# Side-chain changes in an antibody Fv modelled against a Methylobacterium DUF6616 protein

A histidine on a target helix, with acidic residues on one side and a largely hydrophobic surface on the other, marked the site addressed by this antibody Fv. The target was a DUF6616 family protein, possibly a single domain of it, from an unclassified Methylobacterium. All structures and binding effects described here were computed, and none was measured.

Target sequence: MSHYLIELYTAKPAWLALSQDEREHFLSAIDSAMPLLSKAGVEPMTFGRVDPSQRHPASHSFYAVWRCRDEAALEALVSGIAQSGWHDHFDTINACGEGVGLIDHLSQLGDLA

Starting design: VH: EVQLQQSGAELVKPGASVKLSCTASGFTYKSFFIHWVKQRPEKGLEWIGRISLSDGDTKYDPKFQDKATITADTSSNTAYLQLSSLTSEDTAVYYCAGEDLSREFYWGQGTTLTVSS VL: DIQMTQSPASLSASVGETVTITCRASGNIIGLLAWYQQKQGKSPQLLVYNADDLEDGVPSRFSGSGSGTQYSLKINSLQPEDFGSYYCQHLGIFRLTFGGGTKLEIK

A model of the two together, with the target as the first chain:
């Protein structure tokens, strides 16, 4: 069963204080890790800026959506992000877990106690 | 092609200071980092720290923070490793390793430092 | 901070044997691991990067493997020129972290 990670994040003062060289180095390290994440079963789906003009917008500036082959791939992704120092530079919240189809999800909602 | 040239061997007395150099050439990216690595006889490789050749920013392993000072001269693309209050534990080969923006690494030939009475 | 634990510290083997050197990381490093060979008196030389990608010019008898926290370097059909020291290295964002090294001695 596929697993998913949805991230919402905003740059922290620590990111804004980095020199351009340090930022480029950090971002290049992320880019160079993508083939390794793919081998681990992690697929980057999409990334973007949060559109604040929509209803119920997140307060964060950016979003990322990842698909993971299984729970182990999700753990690899979450651990990799944590080990990178990402959270020192970006205030992030995560939603992650096993994906289901819409019909099964509607059953989940209906069955709430 | 990227090349790193290190300064020659040093023989110094305990308590003194020494400054080793590493000059980088042939790199194509604006961002280039010089790492310093220590290797004592029969010991492994230990990372000391690194410096950006473009803006002089440094990071250190806490173990070396009071022993080592890393500086750079951006006009000559040269990084320096200064070691203070030398003891026999500082006797080692010191390598510089350059890191370009694509995360490729280039090693210098090493500089032998001997601390002896 | 990631810690790298390399084993064995030393290894003796005969020409033609197959040997395996291992590294354990204290956390998931997602394959951000290199293997280096160092001959006495020489700079470290890259063998494998990204855990299992062989550097150009390195003989195919060398191979890397592993994922998560456990990684291995395998040397098939040892040759006399394979004598030396071997190190794993985690490539962190701002720092390098080395394993303790393995001294490979040919019997």

Binder residues carry the prefix HC (heavy chain) or LC (light chain), while unprefixed residues belong to the target. Numbering is sequential along each chain. Each variant was made from, and compared with, the best design up to that point, called the working design.

## LC I93R

LC Ile93 in CDR-L3 packed against Phe26, Ala29 and Ser84. When I93R was introduced, predicted binding was greatly weakened, and the starting design was kept. The variant could not be placed reliably on the target, probably because a long, charged side chain did not suit this mostly nonpolar spot.

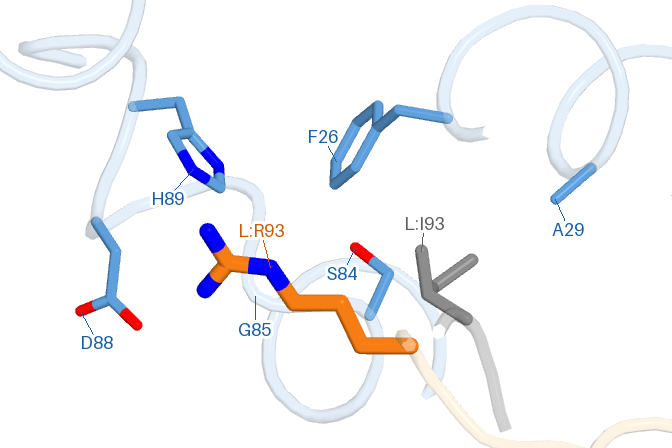
LC I93R is overlaid on the starting pose near Phe26, Ala29 and Ser84, with the old side chain gray, the new one orange and target residues blue. Here and below, any dashes link polar atoms that lie close in one sampled model; some don't hold up in repeat predictions, and the text doesn't count them.

## HC D55S

HC Asp55 in CDR-H2 hydrogen-bonded to Ser19. For the D55S variant, predicted binding was better, and it became the working design. HC Ser55 bonded to Asp21 instead, while HC Asp57 took over Ser19 and HC Arg50 gained a hydrogen bond to His25. Replacing a carboxylate with a neutral hydroxyl plausibly eased repulsion from Asp21 and Glu22.

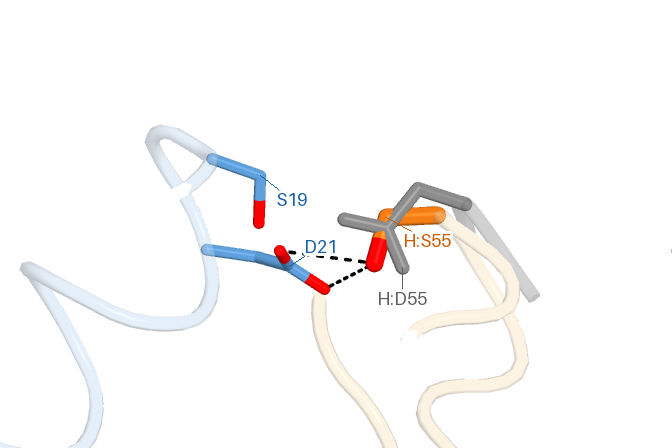
HC D55S is shown with Ser19 and Asp21.

## LC I93V

LC Ile93 still lay against Phe26, Ala29 and Ser84. When introduced into this binder, I93V improved predicted binding and was carried forward. Valine touched the same residues, so the contacts did not explain the gain. Together with the arginine result, it suggested a tight space suited to a compact hydrophobic side chain.

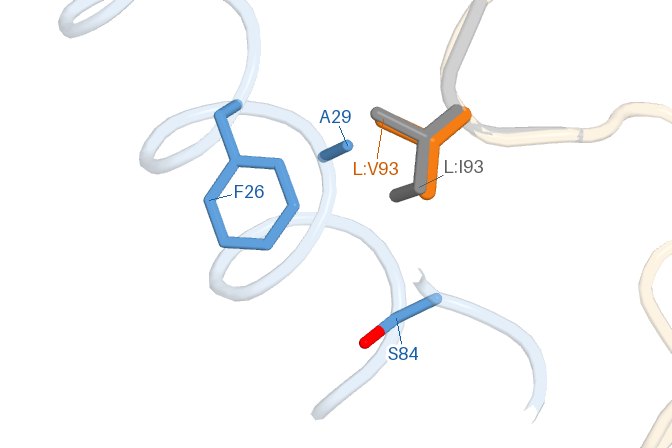
LC I93V is shown with Phe26, Ala29 and Ser84.

## LC D52I

LC Asp52 in CDR-L2 formed a salt bridge with Lys39. With D52I, engagement of the target was predicted to be preserved, and the working design stayed as it was. Isoleucine only grazed Lys39, while LC Phe94 gained packing on His25. The salt bridge may have contributed little, as is common for ion pairs exposed to water.

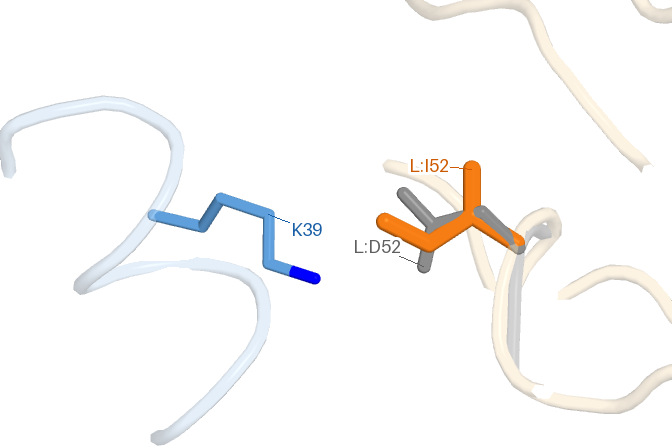
LC D52I is shown with Lys39.

## HC S102F

HC Ser102 in CDR-H3 made only glancing contact with Ser32. Introducing S102F lowered predicted affinity, so serine was retained. The ring found no lasting partner, and its neighbours lost packing: HC Leu101 on Glu24 and HC Arg103 on Ser32. The added bulk may have disturbed the loop.

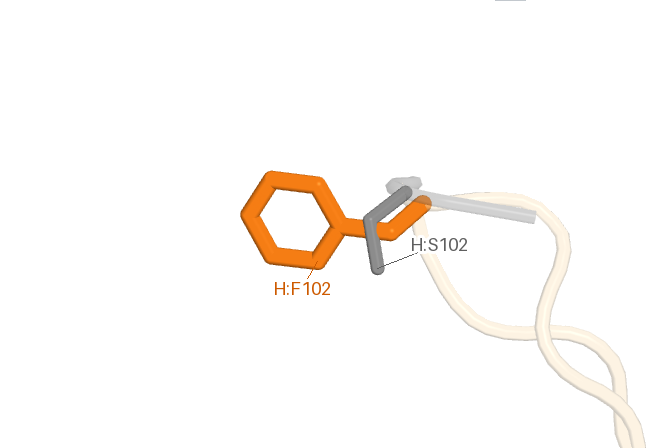
HC S102F is shown with no target residue close enough to be drawn.

## HC S52M

HC Ser52 in CDR-H2 hydrogen-bonded to Asp21. The S52M variant underperformed the working design in the predictions and was set aside. Methionine packed on Asp21 and Glu22 but could not replace the hydroxyl's bond. The HC Arg50–Glu22 salt bridge and the HC Ser55–Asp21 and HC Asp57–Ser19 hydrogen bonds also disappeared. New packing, including HC Leu101 on His25 and Ser28, apparently did not make up for this polar network.

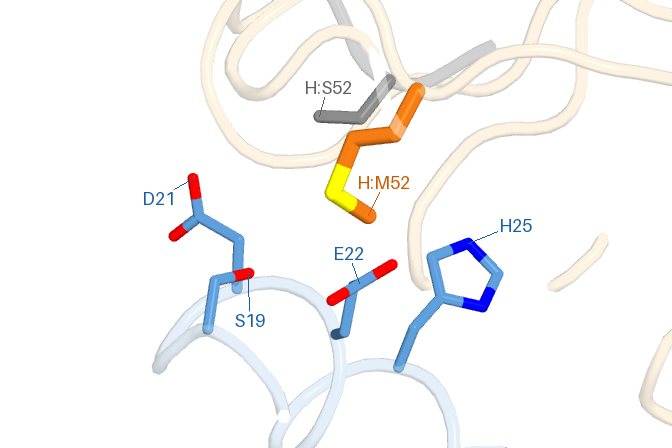
HC S52M is shown with Ser19, Asp21, Glu22 and His25.

## HC E99Y

HC Glu99 in CDR-H3 hydrogen-bonded to His25 and packed against it. When E99Y was introduced, predicted binding fell sharply, and glutamate was kept. No dependable binding arrangement emerged. A carboxylate can accept a hydrogen bond from an imidazole, and the bulkier tyrosine probably could not reproduce that geometry.

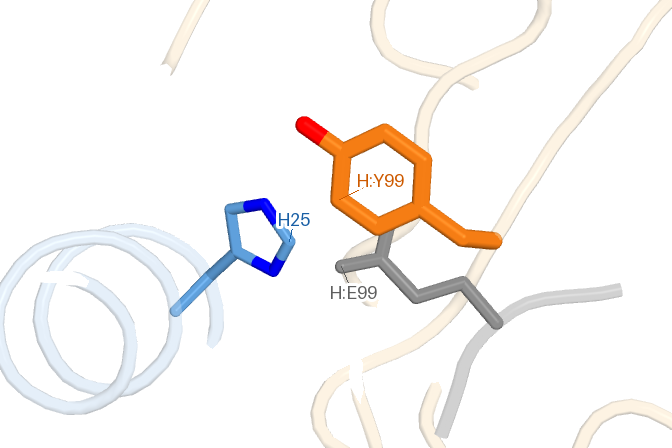
HC E99Y is shown with His25.

## HC R103Y

HC Arg103 in CDR-H3 rested on Ala29 and Ser32. For the R103Y variant, modelled binding was far worse, and the change was dropped. Tyrosine hydrogen-bonded to the side chain and backbone of His25 and packed on His25, Ser28 and Ala29, but it left Ser32, and HC Leu101 lost Glu24. Such ample contacts did not readily explain so large a loss.

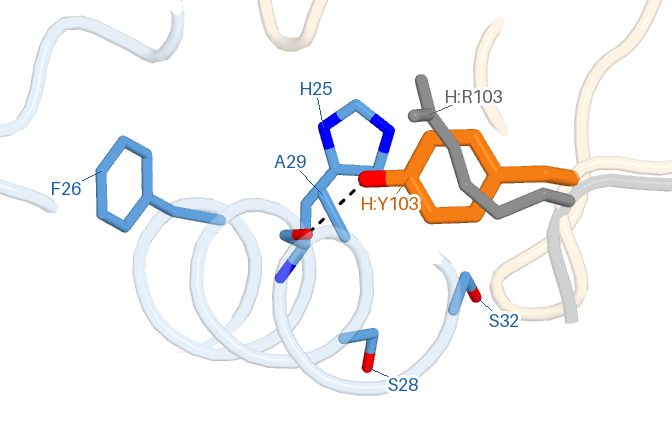
HC R103Y is shown with His25, Ser28, Ala29 and Ser32.

## HC F33A

HC Phe33 in CDR-H1 packed against His25. In this binder, F33A severely impaired predicted binding and was not adopted. Alanine made no persistent target contact, and HC Arg103 slipped off Ser32. Removing the ring likely left a gap beside the histidine.

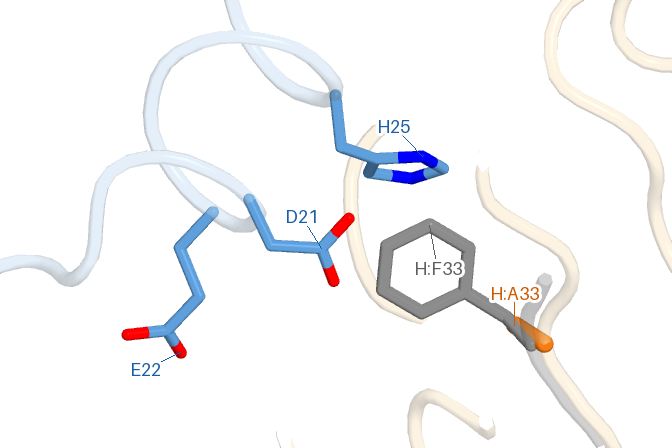
HC F33A is shown with Asp21, Glu22 and His25.

## HC R50N

HC Arg50 in CDR-H2 formed a salt bridge with Glu22 and a hydrogen bond with His25. With R50N, engagement was expected to remain about the same, and arginine stayed. Asparagine scarcely reached His25, but HC Lys59 paired with Glu22 and LC Phe94 packed on His25. These neighbours may have compensated.

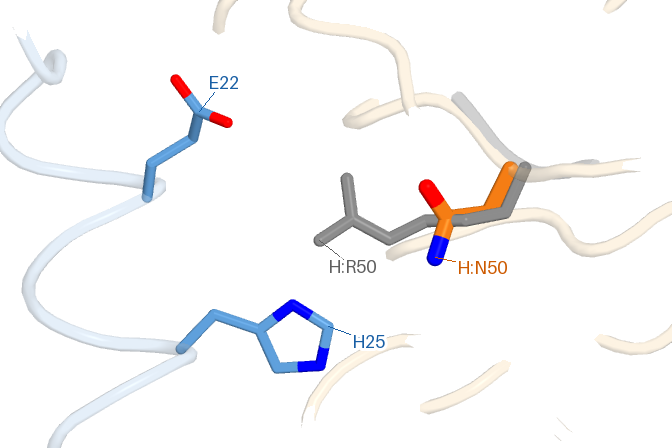
HC R50N is shown with Glu22 and His25.

## HC R103S

HC Arg103 still lay across Ala29 and Ser32. Introducing R103S greatly lowered predicted affinity, and the working design was unchanged. The variant had no well-defined placement on the target. Since both a small residue and an aromatic one fared badly, arginine's flexible reach, its charge or both probably mattered.

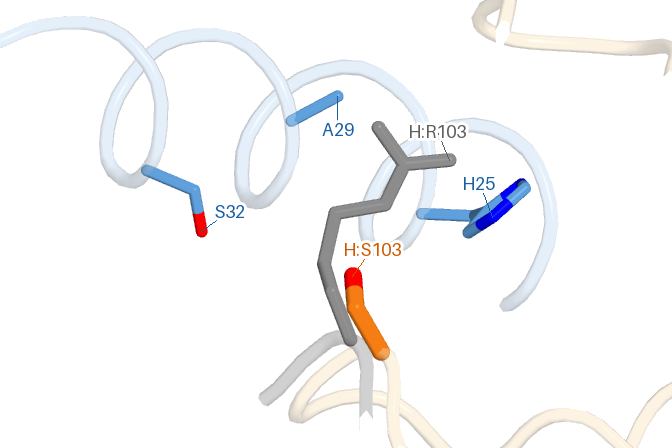
HC R103S is shown with His25, Ala29 and Ser32.

## LC F94Y

LC Phe94 in CDR-L3 only brushed His25. The F94Y variant was predicted to outperform the working design and replaced it. Tyrosine packed against His25 with no new hydrogen bond evident. The hydroxyl may have helped seat the ring in these polar surroundings.

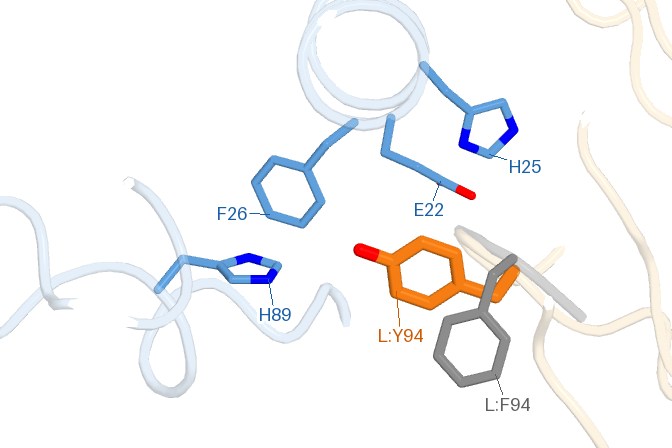
LC F94Y is shown with Glu22, His25, Phe26 and His89.

## LC L32I

LC Leu32 in CDR-L1 packed on Leu36. When L32I was introduced, predicted binding was essentially unchanged, and leucine was kept. Isoleucine made the same contact, suggesting that hydrophobic character mattered more here than the position of the branch.

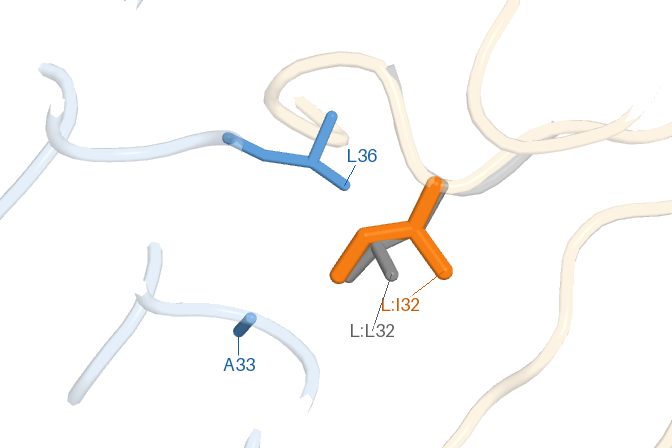
LC L32I is shown with Ala33 and Leu36.

## HC S31Y

HC Ser31 in CDR-H1 hydrogen-bonded to Glu24 in the working design. For the S31Y variant, computed binding was better, and the change was carried forward. Tyrosine lay across Gln20, Asp21 and Glu24. Asp21 gained a backbone hydrogen bond with HC Ser55 and lost its bond to HC Ser54. The broad ring, covering the nonpolar portions of these polar residues, probably offered more than the serine's bond had.

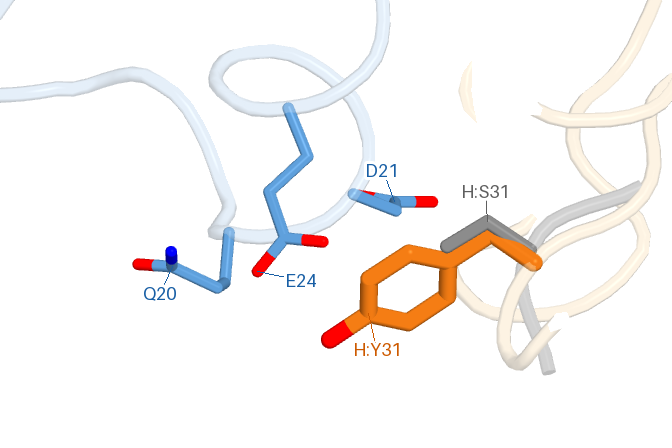
HC S31Y is shown with Gln20, Asp21 and Glu24.

## LC I30Y

LC Ile30 in CDR-L1 packed on Leu37. When introduced into this binder, I30Y strongly impaired predicted binding and was discarded. Tyrosine left Leu37 to pack on Ala76 and Gly80 and hydrogen-bond to the Gly80 backbone, while LC Tyr94 lost its packing on His25. The ring may have been too large for the isoleucine's place, shifting the light chain.

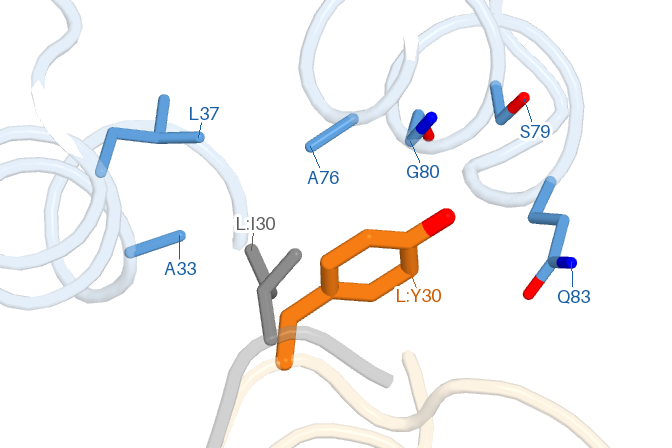
LC I30Y is shown with Leu37, Ala76 and Gly80.

## HC Y31G

HC Tyr31 covered Gln20, Asp21 and Glu24. With Y31G, engagement was predicted to be impaired, so tyrosine remained. Glycine hardly touched Asp21. The HC Ser54 bond to Asp21 returned, but the HC Ser55 backbone bond and the HC Arg50–His25 bond were lost. As serine had also ranked below tyrosine, the ring's coverage was the likely advantage.

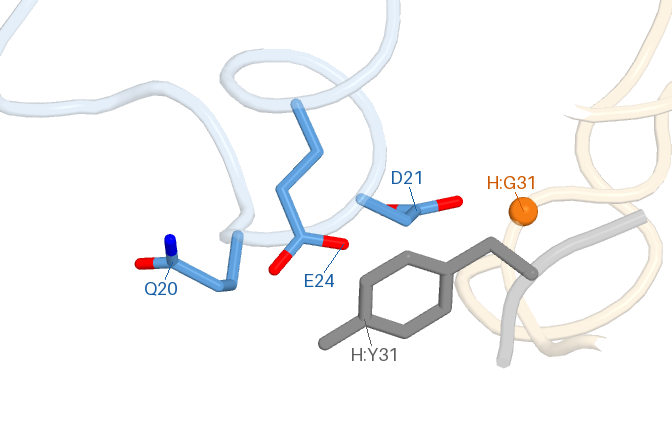
HC Y31G is shown with Gln20, Asp21 and Glu24.

## HC R50Y

HC Arg50 still paired with Glu22 and hydrogen-bonded to His25. Introducing R50Y kept predicted affinity about level, and the working design was retained. Tyrosine hydrogen-bonded to and packed on both residues. With asparagine also tolerated, a positive charge seemed unnecessary at this position.

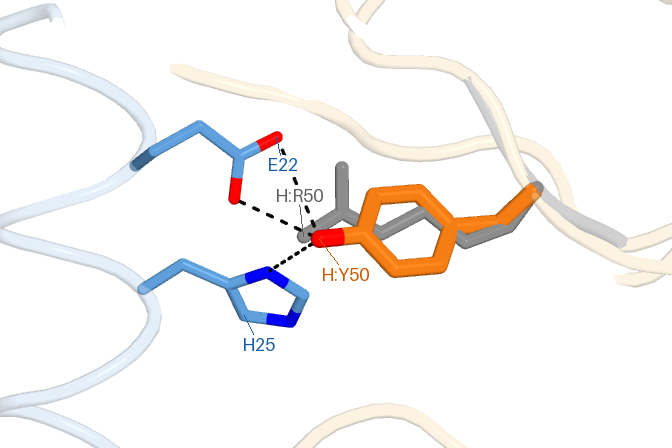
HC R50Y is shown with Glu22 and His25.

## The final design and the target's preferences

The best design combined HC S31Y, HC D55S, LC I93V and LC F94Y. It was predicted to bind far better than the starting design, with a confidently modelled interface.

Final design: VH: EVQLQQSGAELVKPGASVKLSCTASGFTYKYFFIHWVKQRPEKGLEWIGRISLSSGDTKYDPKFQDKATITADTSSNTAYLQLSSLTSEDTAVYYCAGEDLSREFYWGQGTTLTVSS VL: DIQMTQSPASLSASVGETVTITCRASGNIIGLLAWYQQKQGKSPQLLVYNADDLEDGVPSRFSGSGSGTQYSLKINSLQPEDFGSYYCQHLGVYRLTFGGGTKLEIK

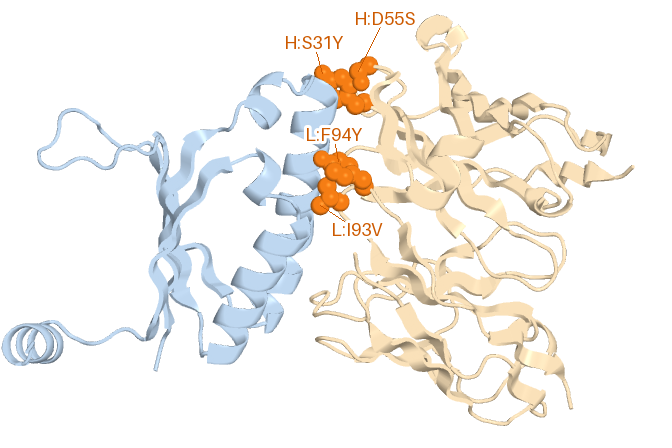
The final complex is shown with the target pale blue, the binder pale orange and the changed side chains as orange spheres.

The predictions favored surrounding His25 with an aromatic ring at HC 33, a hydrogen-bonding glutamate at HC 99 and tyrosine at LC 94, with arginine at HC 103 lying along the same helix. At the acidic patch, they favored small, neutral hydroxyl side chains at HC 52 and HC 55 for Asp21, and tyrosine at HC 31 over Gln20, Asp21 and Glu24. On the hydrophobic side, they favored aliphatic residues: valine at LC 93 against Phe26 and Ala29, isoleucine at LC 30 against Leu37, and leucine or isoleucine at LC 32 against Leu36. The salt bridges from HC 50 and LC 52 were each replaceable.

The largest predicted losses came from replacing HC Phe33, HC Glu99 or HC Arg103, or from placing arginine at LC 93 or tyrosine at LC 30. The predictions also disfavored bulk at HC 52 and HC 102, an acid at HC 55 and glycine at HC 31. New contacts were a poor guide on their own when they came at the expense of established ones.